# Tuning a minibinder against UPF0352 protein CGSHiGG_07710

The target is UPF0352 protein CGSHiGG_07710 from *Haemophilus influenzae*.

Target sequence: MAQHSKYSDAQLSAIVNDMIAVLEKHKAPVDLLLIALGNMASNLLTTSVPQTQREALAQAFSNSLINAVKTR

Starting binder sequence: SVIIALILLIILLGLAIAVANGRTEEAKEKATEFLRKTLDKIEEKAGDDPDKLTPEETEELFQDAFEFAPDLN

Predicted starting complex, target first:
């Protein structure tokens, strides 16, 4: 399994720990976090996804969010 | 990959809520396990290239992450 051999459990734990440390340091309000995460998602799609795939990936991300909030 | 990066962003939102609720250590363990399971699922479906995932498989992975994030609480 090339994906799990590429990333160790220690590397995954370190990323999660760093994410938590940033969140604890800034204590940003949820509305600010949502704006920041939306901008980061948009930036990833526009800078790192080939143009032919952007709409499909953005649609999948948006559909998944909509479906998740419907089932709550 | 962008798919993995987007999943990490969703997890980050759930972690933010869990940390605000004082569940930091429990959320750390759950998020690490979810990330491992997600990477294993991507390997099963697409091998070493997440960009080979079908749109349906990609949507399922994102939905799993969006459903997981509130459960960190």
């Amino acid at each position: 399994m090339a994906q799990h051999s590429k990333y160790s459990d220690a590397q995954l734990s370190a990323i999660v720990n760093d994410m938590i440390a940033v969140l604890e340091k800034h204590k940003a309000p949820v509305d600010l976090l949502l704006i920041a995460l939306g901008n980061m998602a948009s930036n990833l799609l526009t800078t790192s996804v080939p143009q032919t795939q952007r709409e499909a990936l953005a649609q999948a991300f948006s559909n998944s969010l909509i479906n998740a909030v419907k089932t709550r | 990959s962008v798919i993995i990066a987007l999943i990490l962003l969703i997890i980050l939102l759930g972690l933010a809520i869990a940390v605000a609720n004082g569940r930091t250590e429990e959320a750390k363990e759950k998020a690490t396990e979810f990330l491992r399971k997600t990477l294993d699922k991507i390997e099963e479906k697409a091998g070493d290239d997440p960009d080979k995932l079908t749109p349906e498989e990609t949507e399922e992975l994102f939905q799993d992450a969006f459903e997981f994030a509130p459960d960190l609480n």

All structures and binding effects described here are computed, not measured.

## Mutant 1

Does changing the binder's proline 70 to leucine leave binding intact?

Result: Yes, and it improves predicted binding. Pro70, in helix 3, only grazes target Arg72, whereas leucine packs against target Ala68, Val69 and Arg72. It probably buries more nonpolar surface and suits a helix better. This mutant becomes the running best.

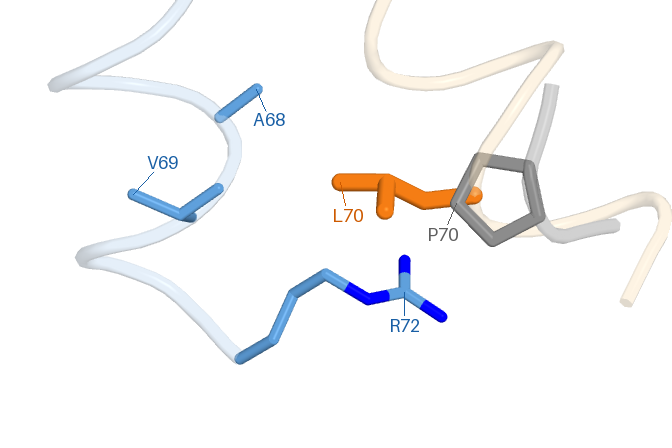
Proline 70 (gray) to leucine (orange), with target Ala68, Val69 and Arg72 in blue. Only one of the repeated predictions is pictured each time, with dashes for its possible hydrogen bonds; only those that persist from model to model count as bonds in the text.

## Mutant 2

How does the leucine 35 to phenylalanine mutant compare with the running best?

Result: It probably matches it in predicted binding. Either side chain in helix 2 rests on target Leu12, so the larger ring finds no additional partner. Leucine stays.

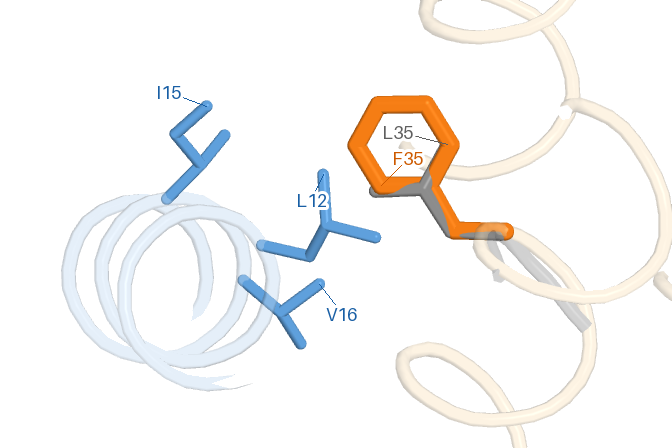
Leucine 35 to phenylalanine, with target Leu12, Ile15 and Val16.

## Mutant 3

Where does changing the binder's leucine 12 to aspartate land it relative to the running best?

Result: On par, by prediction. In helix 1, leucine touches target Met19, Leu23 and Leu37, while aspartate keeps only Met19. New hydrogen bonds elsewhere, including binder Thr24 to target Glu24, may offset the lost packing. The mutation is not kept.

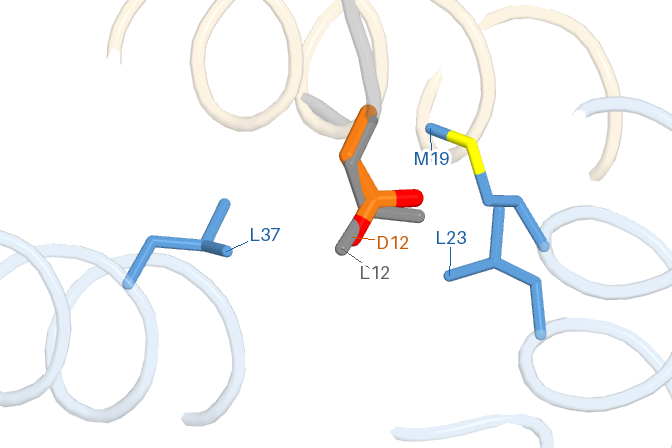
Leucine 12 to aspartate, with target Met19, Leu23 and Leu37.

## Mutant 4

Is it harmful or helpful to change the binder's leucine 12 to phenylalanine, threonine 32 to isoleucine, arginine 36 to lysine and leucine 70 to alanine?

Result: Neither, the prediction suggests. Phe12 keeps leucine's partners, and Ile32 trades target Leu12 for Val16. Lys36 retains the salt bridge to target Asp9 but loses hydrogen bonds to Ser5 and Tyr7, while Ala70 gives up target Ala68 and Val69. New hydrogen bonds to target His4 may compensate. The running best stands.

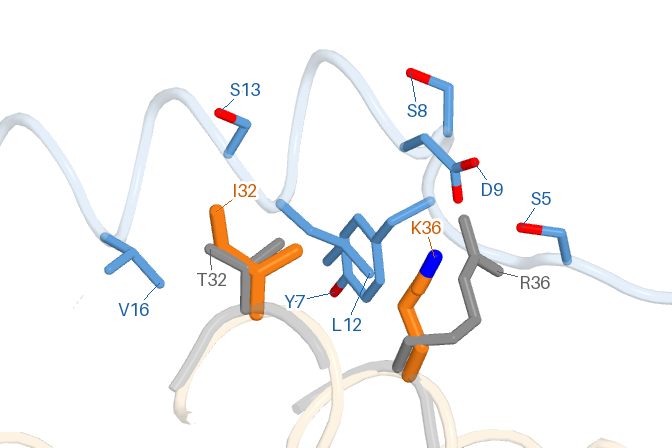
Arginine 36 to lysine and threonine 32 to isoleucine, with target Ser5, Tyr7, Asp9, Leu12 and Val16.

## Mutant 5

True or false: changing leucine 9 to tryptophan, valine 19 to lysine, arginine 36 to threonine and glutamate 59 to glutamine weakens the binder?

Result: True, predicted binding weakens. Thr36 loses arginine's salt bridge and hydrogen bonds, and bulky Trp9 shifts from target Ala41 toward Ala36 and Leu37. Lys19 leaves target Ile20 for Leu23 and Glu24, while Gln59 gains a hydrogen bond to target Asn63. Losing the salt bridge is a plausible cost, but no mutation is isolated. All are dropped.

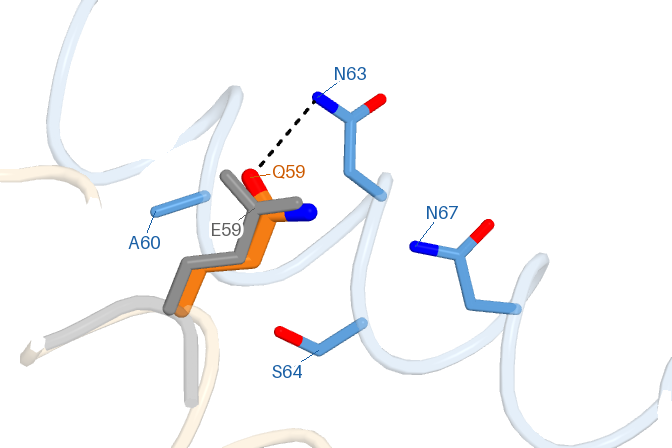
Glutamate 59 to glutamine, with target Ala60, Asn63 and Ser64.

## Mutant 6

Does changing leucine 39 to isoleucine and proline 55 to leucine leave binding intact?

Result: Yes, and predicted binding improves greatly. In helix 2, Ile39 keeps target Leu12 and adds Tyr7. In helix 3, Leu55 reaches target Ala56 and Ala60, where proline has no lasting contact. Binder Glu43 also gains hydrogen bonds to target Ser5 and the Lys6 backbone. Wider nonpolar coverage probably helps, though neither mutation can take sole credit. Both carry forward.

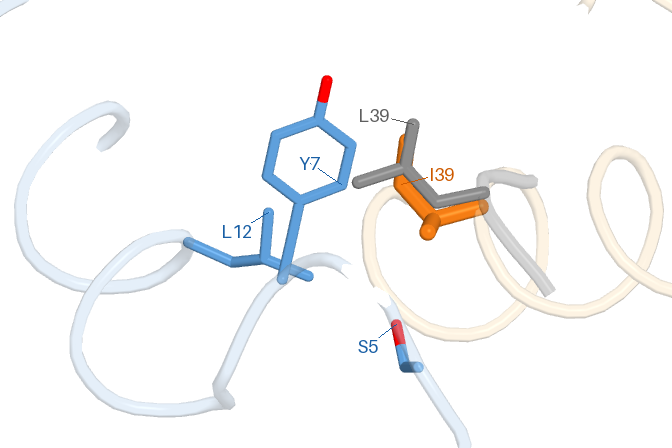
Leucine 39 to isoleucine, with target Ser5, Tyr7 and Leu12.

## Mutant 7

How does a binder with leucine 12 to phenylalanine and glutamate 57 to aspartate compare with the running best?

Result: It is expected to match it. Phe12 covers the same hydrophobic patch as leucine, and neither acid at position 57 steadily touches the target. Neither mutation is kept.

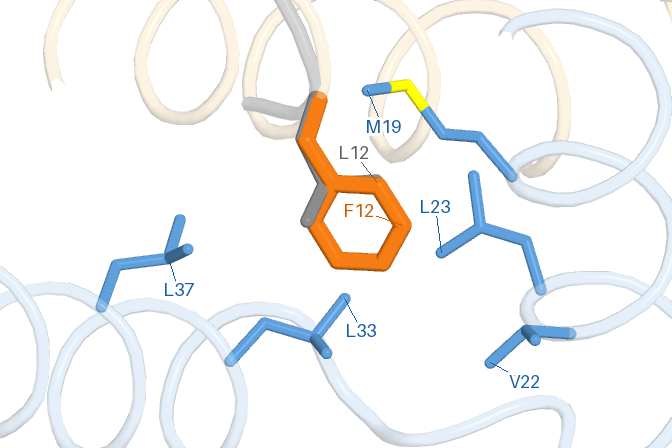
Leucine 12 to phenylalanine, with target Met19, Leu23 and Leu37.

## Mutant 8

Where does the mutant with leucine 35 to alanine and threonine 58 to isoleucine land relative to the running best?

Result: Below it, by prediction. Ala35 scarcely reaches target Leu12, and position 58 only brushes target Leu57 either way. Backbone hydrogen bonds to target Ser64 vanish too, but mutant 7 loses those without penalty, so the cause is uncertain. The pair is dropped.

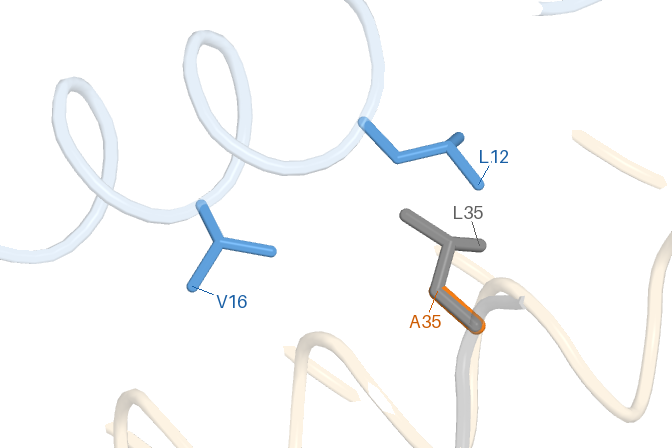
Leucine 35 to alanine, with target Leu12 and Val16.

## Mutant 9

Is changing valine 2 to threonine and aspartate 71 to lysine harmful or helpful?

Result: Harmful, the prediction suggests. The more polar Thr2, in helix 1, keeps target Val49 but loses Ser48. Lys71, in helix 3, breaks the salt bridge to target Arg72 and puts like charges near each other. Either could be responsible, and neither is kept.

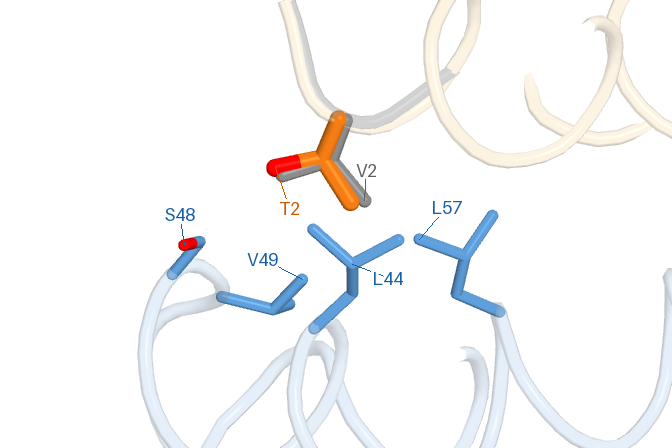
Valine 2 to threonine, with target Ser48 and Val49.

## Mutant 10

True or false: changing aspartate 40 to leucine and glutamate 43 to glutamine weakens the binder?

Result: True, computed binding is weaker. Leu40 picks up target His4, while Gln43 abandons target Ser5 and Lys6 for Gln3. Binder Arg36 also loses its hydrogen bonds to target Ser5 and Tyr7. The pair seems to disturb helix 2's polar grip on this target loop, and is discarded.

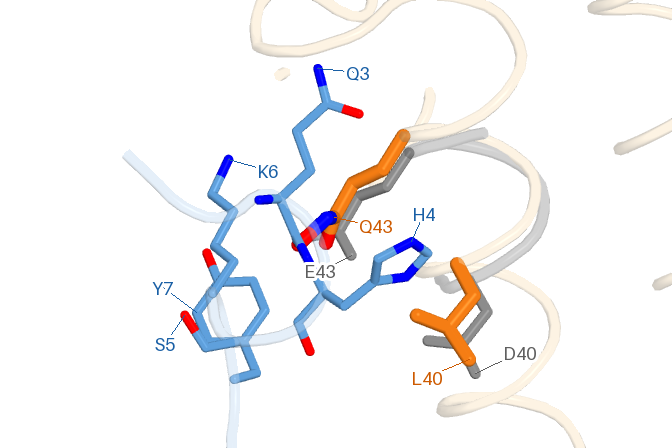
Glutamate 43 to glutamine and aspartate 40 to leucine, with target Gln3, His4, Ser5 and Lys6.

## Mutant 11

Does changing alanine 5 to tryptophan leave binding intact?

Result: Yes, predicted binding is essentially untouched. Both residues lie against target Leu44 from helix 1, suggesting room for bulk but little reward. Alanine stays.

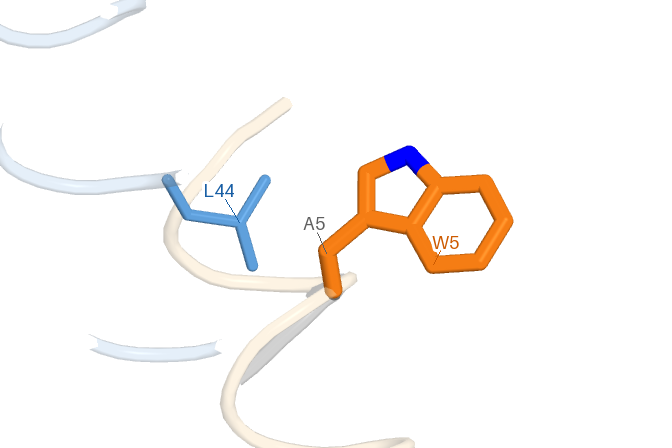
Alanine 5 to tryptophan, with target Leu44.

## Mutant 12

How does a binder with leucine 12 to phenylalanine, leucine 13 to alanine, arginine 23 to asparagine and leucine 35 to alanine compare with the running best?

Result: It is predicted to outperform it slightly. Phe12 keeps leucine's partners, Ala13 largely withdraws from target Leu34 and Leu37, and Ala35 from target Leu12. Loop position 23 has no steady contact either way. Binder Val19 gains target Leu23, but the contacts do not readily explain the improvement. All four mutations carry forward.

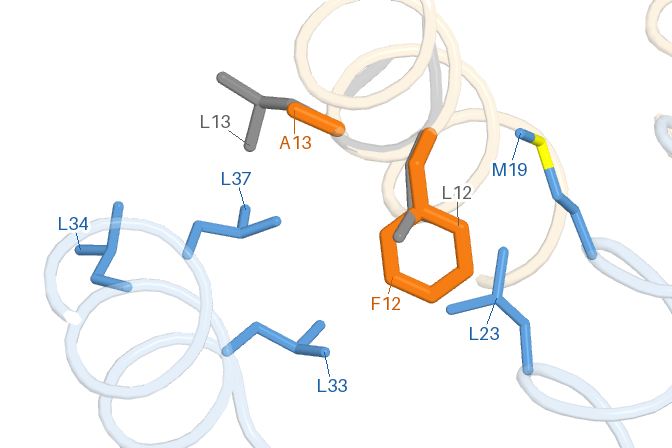
Leucine 12 to phenylalanine and leucine 13 to alanine, with target Met19, Leu23, Leu34 and Leu37.

## Mutant 13

Where does the lysine 28 to methionine mutant land relative to the running best?

Result: On par, as modelled. Met28, in helix 2, still lies against target Asn17 and Ile20 but loses the hydrogen bond to Asn17, which apparently contributes little. Lysine stays.

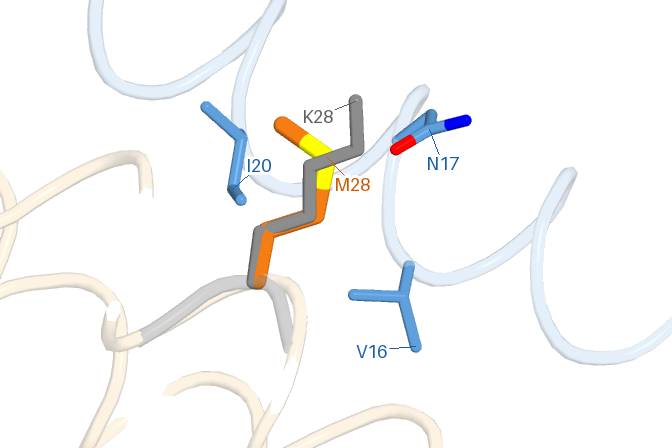
Lysine 28 to methionine, with target Val16, Asn17 and Ile20.

## Mutant 14

Is it harmful or helpful to change lysine 28 to histidine, aspartate 40 to tyrosine, leucine 55 to phenylalanine and aspartate 71 to tyrosine?

Result: Very harmful, by prediction. His28 moves its hydrogen bonding from target Asn17 to Ser13, Tyr40 bonds to the target's Gln3 backbone, and Phe55 keeps leucine's partners. Tyr71 forfeits the salt bridge to target Arg72, and binder Arg36 loses its bonds to the target loop. These losses echo mutants 9 and 10 and may add up. The set is dropped.

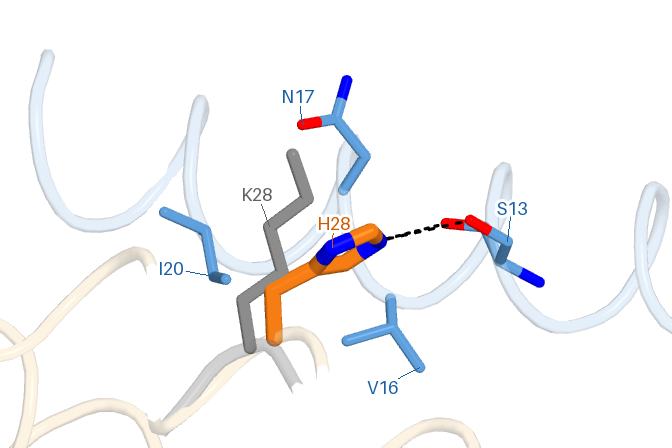
Lysine 28 to histidine, with target Ser13, Val16, Asn17 and Ile20.

## What this target wants

The overall best is mutant 12, which includes the mutations of mutants 1 and 6 and is predicted to bind far better than the start.

Final sequence: SVIIALILLIIFAGLAIAVANGNTEEAKEKATEFARKTIDKIEEKAGDDPDKLTLEETEELFQDAFEFALDLN

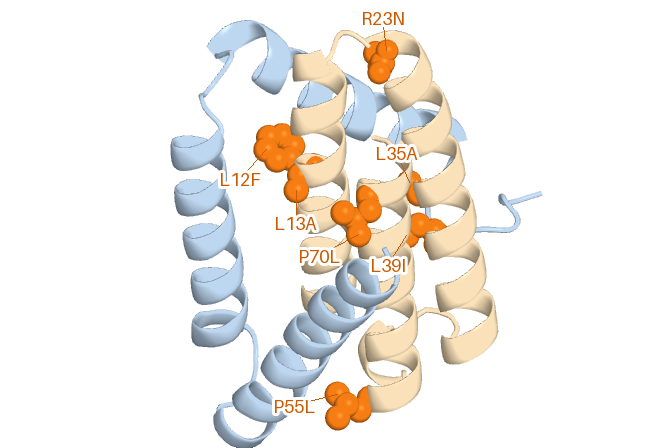
The final complex, with the target pale blue, the binder pale orange and side chains that differ from the start as orange spheres.

The predictions favor a broad nonpolar face. Binder Leu6, Leu9, Phe12, Phe62 and Phe66 cover the target's hydrophobic helices, although position 12 tolerates even aspartate. Aliphatic side chains extend that face: leucine at 70, and isoleucine at 39 together with leucine at 55.

They also favor polar anchors on the binder: a positive residue at 36 for target Asp9, glutamate at 43 for target Ser5 and Lys6, and aspartate at 71 for target Arg72. Mutants that remove these charges, or put a large uncharged residue at 40, fare worse, though always alongside other mutations. Those changes are best avoided, and extra aromatic bulk at binder positions 5 or 35 brings no predicted gain.